Side-chain substitutions in a minibinder against a Bacteroides glycoside transferase

The target is a family 2 glycoside transferase from Bacteroides, possibly a single domain of the full protein. Its binding site combines β-strands, a neighboring helix with both nonpolar and charged residues, and an aromatic stretch of loop near the end of the chain.

Target sequence: MPFVSVVLPAYKATCLKEAVHSILSQTYRDFELIIVNDASPENVKEVVAKFQDERLAYYENEYNVGGKDLVKQWNDYCLPKTSGEWVVMASDDDMYAPTYLEEMVKLTEKYSQYDLFHCRVNKINIFFWGG

The binder is an 87-residue miniprotein that pairs one strand with the target's strands and rests helices against the surrounding surface.

Starting binder sequence: NDSFKYRFFIPTAALIQLLKAILKEIKRAIKKEPTPDLEEHKAVAESMISLLESGEPVQPKTEEERLRIRRLFAYMESFKEQDDDDQ

The two are predicted to dock like this:
Amino acid sequence: MPFVSVVLPAYKATCLKEAVHSILSQTYRDFELIIVNDASPENVKEVVAKFQDERLAYYENEYNVGGKDLVKQWNDYCLPKTSGEWVVMASDDDMYAPTYLEEMVKLTEKYSQYDLFHCRVNKINIFFWGG
Amino acid sequence: NDSFKYRFFIPTAALIQLLKAILKEIKRAIKKEPTPDLEEHKAVAESMISLLESGEPVQPKTEEERLRIRRLFAYMESFKEQDDDDQ
């Protein structure tokens, strides 16, 4: 089982190729990438199909869930597909620096008592303090 | 139960969007039946959104503040059994 699950709810295809490429090119390798096509009217499936990587899993929702109920999309369509110890939320319109996951994993080791971090894509802030 | 079973990293912009979605559901639940727990969740979500939109990180200073945030996310997880056909 991978250490990290990267979850990417996909709706816009405009920058999706770059987003997926930046995740699959990470220096840290022990992860799965879970792409959930949220019933996009754009060519999301075709963009994802061009990637051949055993860490990549692709799912399609039958209806646009996140546009109506983001919490349901998170709880029911994204999180249950993960098997990693840590879940990383990714976006279909961001590019991730090559060391993004490596830096994240270092933080989980340094601050092992915490269970949630939030960040800008190029910087991570510590969100929870341990007991 | 105040356990949240996932450990996660989330971009700040996505966290704001998620908190706003949670807050919408909290407000719907309060409209049906207000409780002290729901009012706590509302206050926590509103405070976190305010800090994050101002560019400040959410960094709980006390164990109690940390537990309130964990309870908010545990509450969010309870939505997975809800159905949208209840209007």

All structures and outcomes described here are computed predictions about the interface, and none is a measurement. Each variant is made from the best design so far, called the parent, and is compared with it. Substitutions are always in the binder.

1. The first variant has arginine in place of Lys80, a loop residue that lies against the target's Asn75. Computed binding is essentially unchanged. The arginine leaves Asn75 and only grazes target Asp76, so this exchange of one positive side chain for another appears to add no useful pairing. Lysine stays.

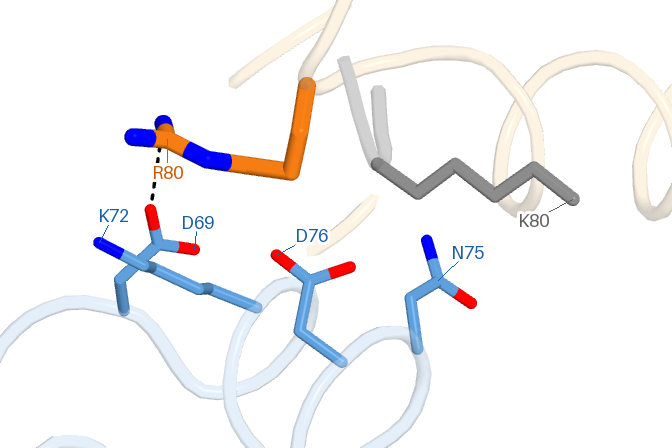
Arginine (orange) in place of binder Lys80 (gray), with target Asp69, Lys72, Asn75 and Asp76 in blue. Here and below, any dashes link polar atoms that lie close in one sampled model; the text follows the consensus of the predictions, so the two can differ.

2. This variant combines tyrosine in place of Arg7 with methionine in place of Arg66. Arg7, on the strand, forms a salt bridge with target Glu85, touches Trp86 and Asp115, and hydrogen-bonds to the target backbone at Val87, Ser112 and Tyr114. Arg66, in the third helix, meets target Trp129 and Gly130. Computed binding goes down sharply, and the pair is rejected. The binder can no longer be placed reliably on the target. Loss of the polar network around Arg7 is a plausible cause, although the two substitutions are not tested separately.

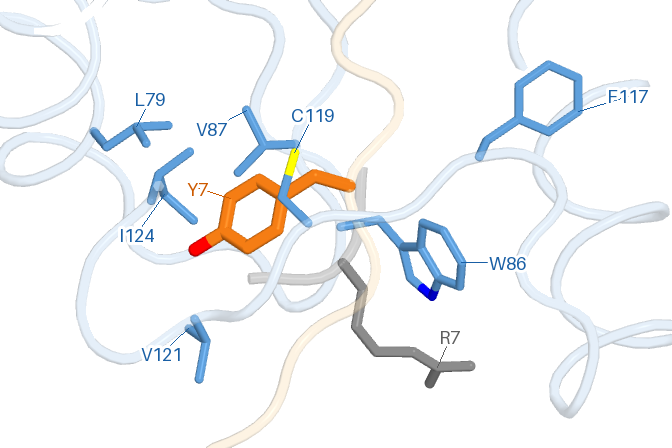
Tyrosine in place of binder Arg7, with target residues including Leu79, Trp86, Val87 and Phe117.

3. Tryptophan is put in place of Gly55, a loop residue at the fringe of the target's Arg120. Computed binding holds level. Both the indole and binder Thr12 now contact Arg120, while binder Pro60 and Arg66 lose contact with target Phe128 and Trp129, respectively. Gains and losses may cancel, and glycine is retained.

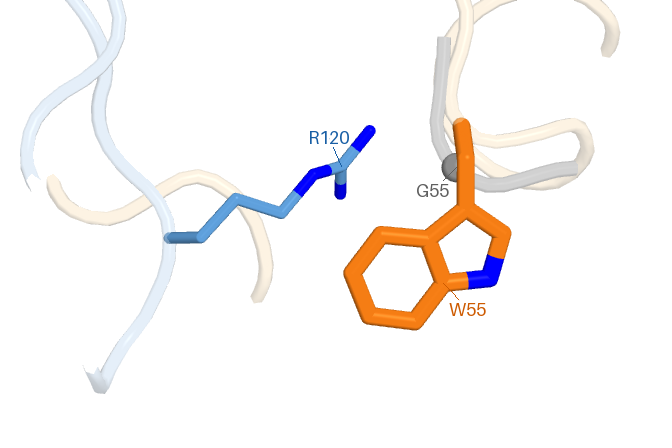
Tryptophan in place of binder Gly55, with target Arg120.

4. In the second helix, tryptophan stands in place of Met48, which has no persistent contact with the target. There is no appreciable change in computed binding. The tryptophan also fails to engage the target, suggesting that this position lies outside the working interface. The parent stays as it is.

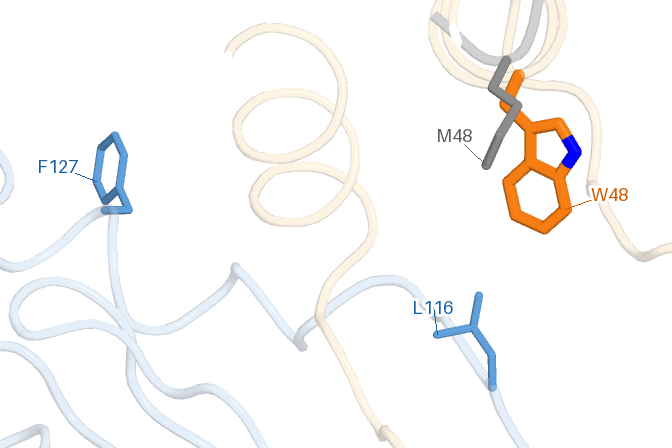
Tryptophan in place of binder Met48, with target Leu116 and Phe127.

5. The first helix receives lysine in place of Glu25, whose carboxylate sits close to that of the target's Asp69. Computed binding goes up. Lys25 forms a salt bridge with Asp69 and lies against target Val71. Turning a repulsion into an attraction probably explains the gain, which comes despite lost contacts elsewhere with target Trp74, Phe128 and Trp129. This variant becomes the parent.

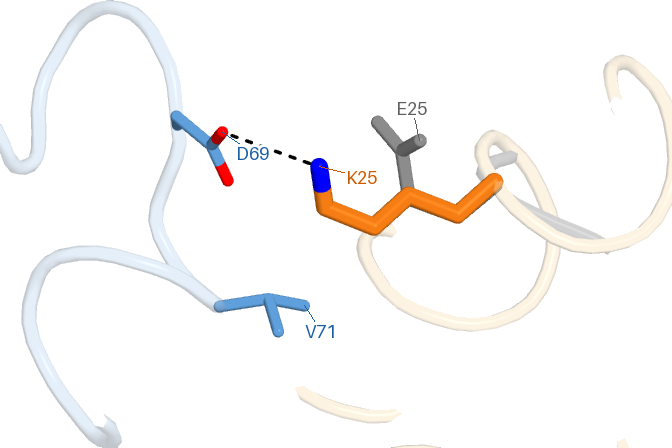
Lysine in place of binder Glu25, with target Asp69 and Val71.

6. One helical turn away, tyrosine goes in place of Ala21, whose methyl group rests on the target's Leu70. Computed binding goes down by a wide margin, and alanine is kept. The tyrosine hydrogen-bonds to target Asp69 and touches Leu70 and Val71, but binder Leu18 parts from target Trp74, and binder Lys25 from Val71. The ring may be too bulky for the helix to sit as before, a cost that its own contacts would not repay.

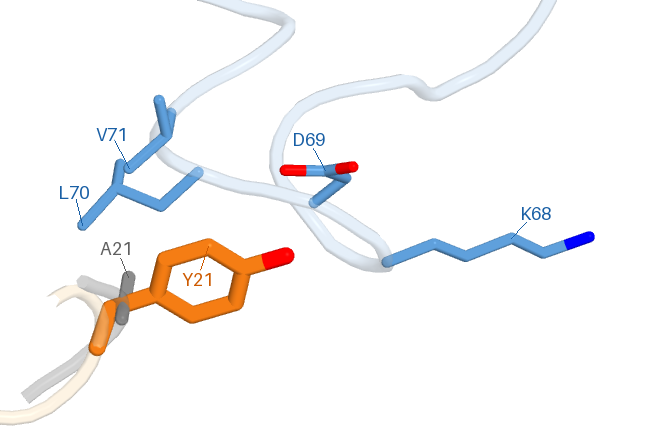
Tyrosine in place of binder Ala21, with target Lys68, Asp69, Leu70 and Val71.

7. This variant has glycine in place of Glu81, in the loop after the third helix. The glutamate makes a backbone hydrogen bond to the target's Asp76 and lies against it, bringing two negative charges together. Computed binding goes up substantially. Gly81 preserves the hydrogen bond, and binder Gln82 gains a backbone hydrogen bond to target Lys72, although binder Phe79 loosens from target Val71. Relief of repulsion is the likely reason, perhaps helped by the flexibility of glycine. Gly81 joins Lys25 in the parent.

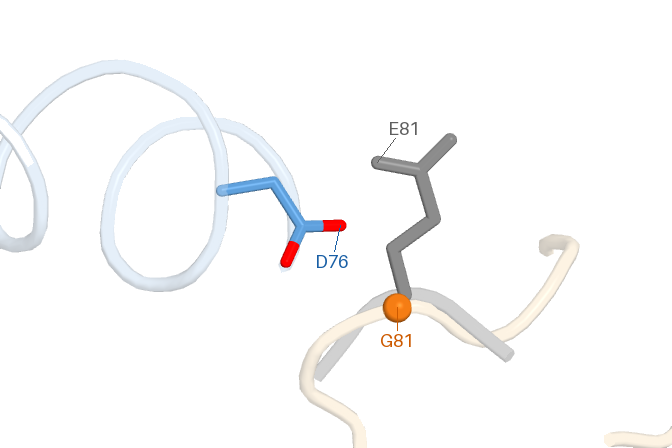
Glycine in place of binder Glu81, with target Asp76.

8. Isoleucine is tried in place of Thr12, which begins the first helix, hydrogen-bonds to the target's His118 and pairs its backbone with target Cys119. Computed binding stays about the same. Isoleucine keeps the backbone bond and fits against both residues, so packing may compensate for the lost bond to histidine. Threonine remains.

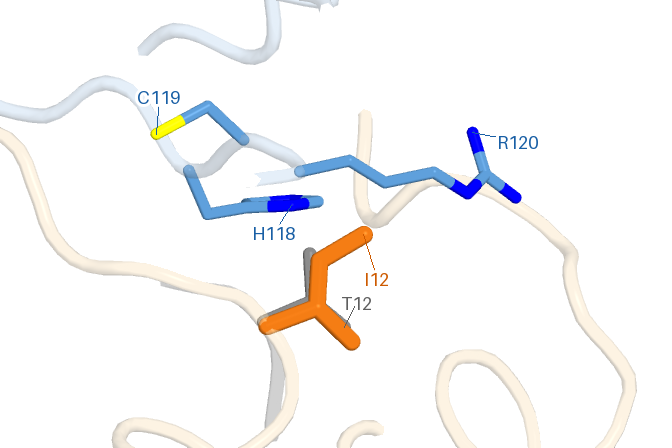
Isoleucine in place of binder Thr12, with target His118, Cys119 and Arg120.

9. Here the first helix carries tryptophan in place of Leu18, which contacts the target's Trp74. Computed binding goes down. The new ring still meets Trp74, but binder Ile10 no longer does, and the bond from binder Gln82 to target Lys72 disappears. The larger side chain seems to disturb packing that is shared among neighbors. Leucine is retained.

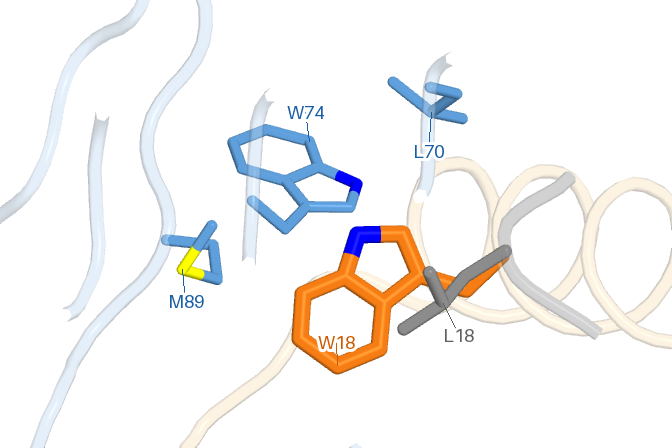
Tryptophan in place of binder Leu18, with target Leu70, Trp74 and Met89.

10. The third helix takes isoleucine in place of Phe79, which in this parent only brushes the target's Val71 and Asn75. With this change computed binding goes down, so phenylalanine stays. Isoleucine settles on Val71, but binder Met76 loses that contact, and binder Phe8 and Ile10 both lose target Trp74. The phenyl ring may therefore support the surrounding interface despite making little direct contact.

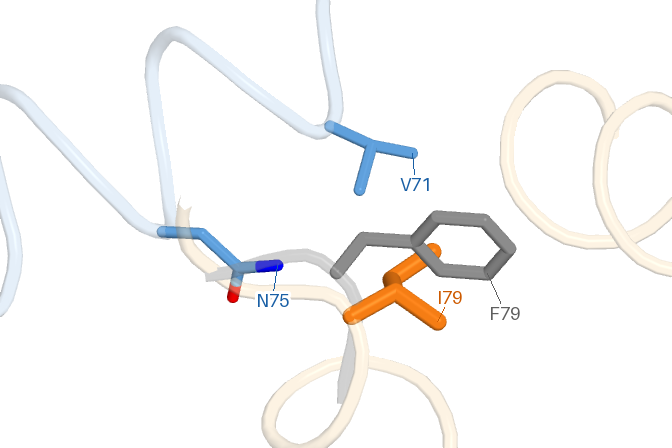
Isoleucine in place of binder Phe79, with target Val71 and Asn75.

11. On the strand, valine goes in place of Ile10, which touches the target's Trp74, Met89 and His118 and pairs with the target backbone at Phe117 and Cys119. Computed binding is little changed. Valine keeps all of these except His118, which binder Leu52 now contacts. A smaller β-branched residue appears sufficient, but it is not adopted.

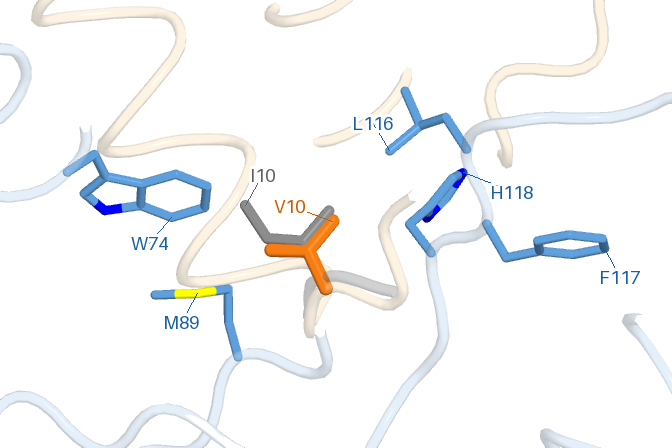
Valine in place of binder Ile10, with target Trp74, Met89, Leu116, Phe117 and His118.

12. Phenylalanine is introduced in place of Pro57, a loop residue in marginal contact with the target's His118. Computed binding remains about where it was. The ring reaches target Asn125, a polar partner that probably offers little reward for added nonpolar surface. The parent keeps proline.

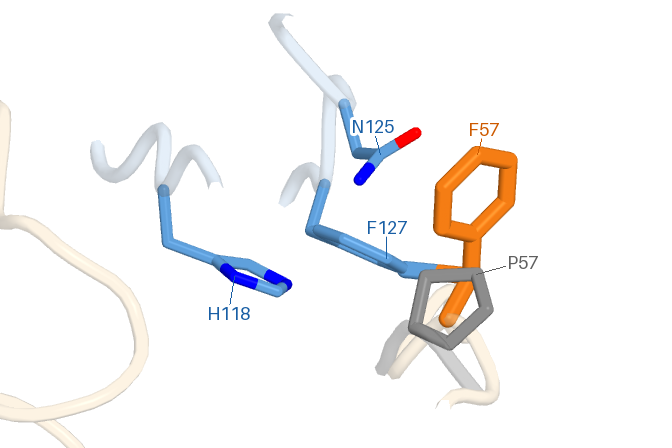
Phenylalanine in place of binder Pro57, with target His118, Asn125 and Phe127.

13. This variant has valine in place of Ile69, which leans from the third helix onto the target's Trp129. No clear shift in computed binding follows. Valine makes no lasting target contact, and the binder strand loses side-chain contacts with target Val88 and His118. The contact with Trp129 thus seems dispensable, though isoleucine is left in place.

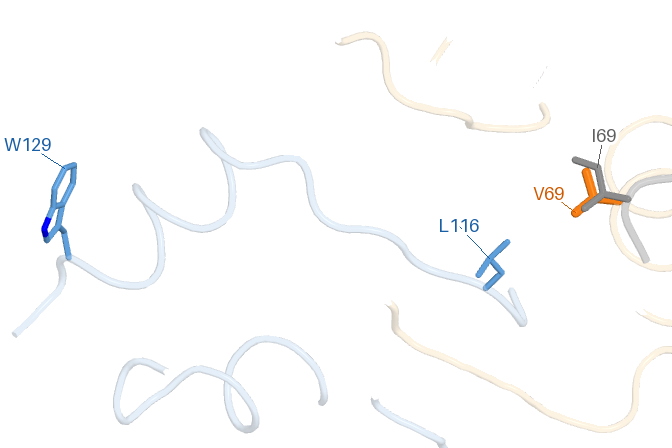
Valine in place of binder Ile69, with target Leu116 and Trp129.

14. Two substitutions come together: leucine in place of Phe8 and methionine in place of Ala14. Phe8, on the strand, contacts the target's Trp74, Val87 and Leu116 and pairs with the target backbone at Asp115 and Phe117. Ala14, in the first helix, has no regular target partner. Computed binding goes up, and both are carried forward. Leu8 gives up Trp74 but keeps the other interactions, while Met14 reaches target Pro9, Met89, Ala90 and Ser91. Binder Ile10 loses touch with target Met89 and His118. The flexible methionine may help by covering a largely nonpolar patch, but neither substitution can be credited alone.

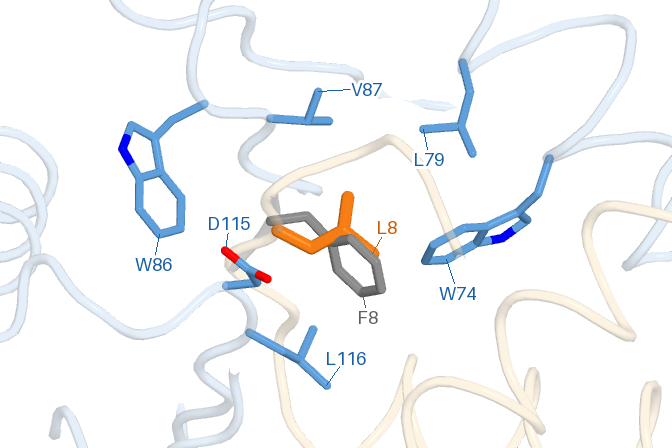
Leucine in place of binder Phe8, with target residues including Trp74, Val87, Asp115 and Leu116.

15. Leucine is put in place of Gln17, a first-helix residue that skims the target's Leu70. Computed binding holds steady. Leucine makes equally scant contact, which suggests that a nonpolar side chain gains little at this distance from its partner. Glutamine stays.

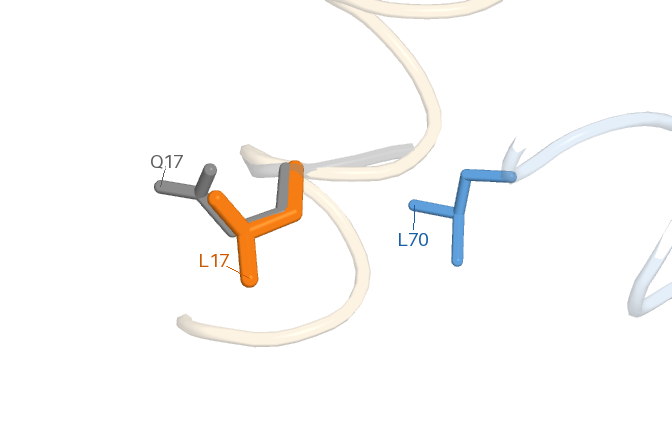
Leucine in place of binder Gln17, with target Leu70.

16. The strand receives isoleucine in place of Phe9, which sits among the target's Trp86, Val88, Met104, Thr108 and Phe117 and pairs with the target backbone at Val87 and Met89. Computed binding is much the same. Of those partners isoleucine loses only Thr108, so this pocket appears to accept an aliphatic group as well as a ring. The parent keeps phenylalanine.

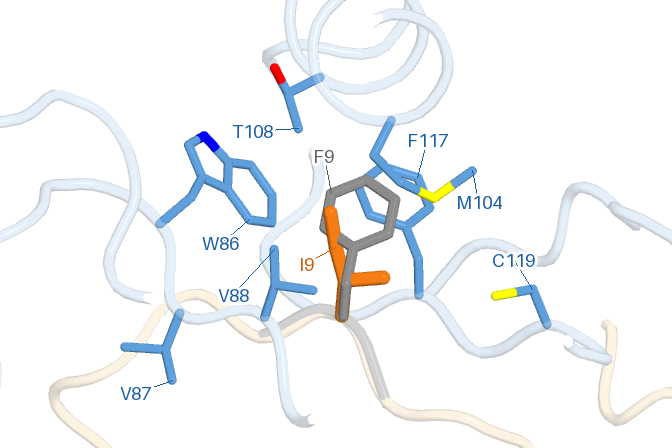
Isoleucine in place of binder Phe9, with target residues including Trp86, Val88, Met104, Thr108 and Phe117.

17. Histidine stands in place of Arg66, which in this parent lies against the target's Tyr114. Computed binding shows no real change, and the substitution is set aside. Histidine keeps the Tyr114 contact, while the binder loses contacts elsewhere with target Phe127 and Trp129. Arginine seems inessential here, which is consistent with position 7 causing the drop in variant 2, though it does not prove it.

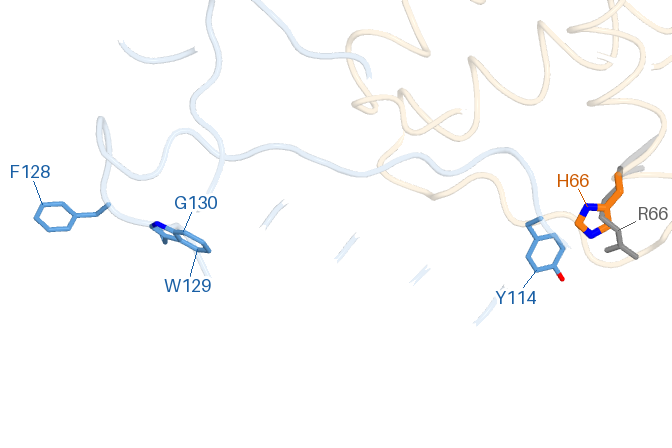
Histidine in place of binder Arg66, with target Tyr114, Phe128, Trp129 and Gly130.

The best design is variant 14, which carries Leu8, Met14, Lys25 and Gly81. Its computed binding is far above that of the starting design, and its interface is predicted with confidence.

Final binder sequence: NDSFKYRLFIPTAMLIQLLKAILKKIKRAIKKEPTPDLEEHKAVAESMISLLESGEPVQPKTEEERLRIRRLFAYMESFKGQDDDDQ

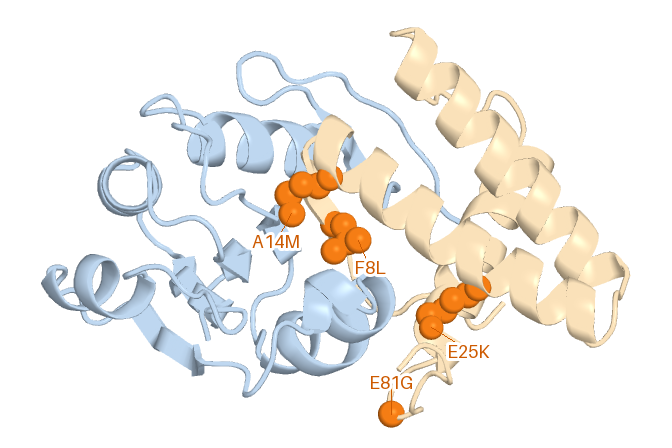
The final complex, with the target in pale blue, the binder in pale orange and side chains that differ from the start as orange spheres.

The predictions favor a binder whose residues 7 to 12 pair with the target backbone, at Val87 and Met89 on one side and Asp115, Phe117 and Cys119 on the other. Along this segment they favor arginine at position 7, facing target Glu85, followed by nonpolar side chains at 8, 9 and 10, which need not be aromatic. Leucine at 8 is favored in combination with methionine at 14, which extends the interface around target Met89.

Beside the target's helix, the clearest predicted gains accompany the removal of like charges. Lysine at binder position 25 complements target Asp69, and glycine at 81 keeps a backbone bond to target Asp76 without opposing its charge. The choices to avoid are glutamate at either position, bulky rings in place of the binder's Leu18 or Ala21, and isoleucine in place of its Phe79. Added nonpolar surface at binder positions 17, 48, 55 and 57 brings no predicted benefit.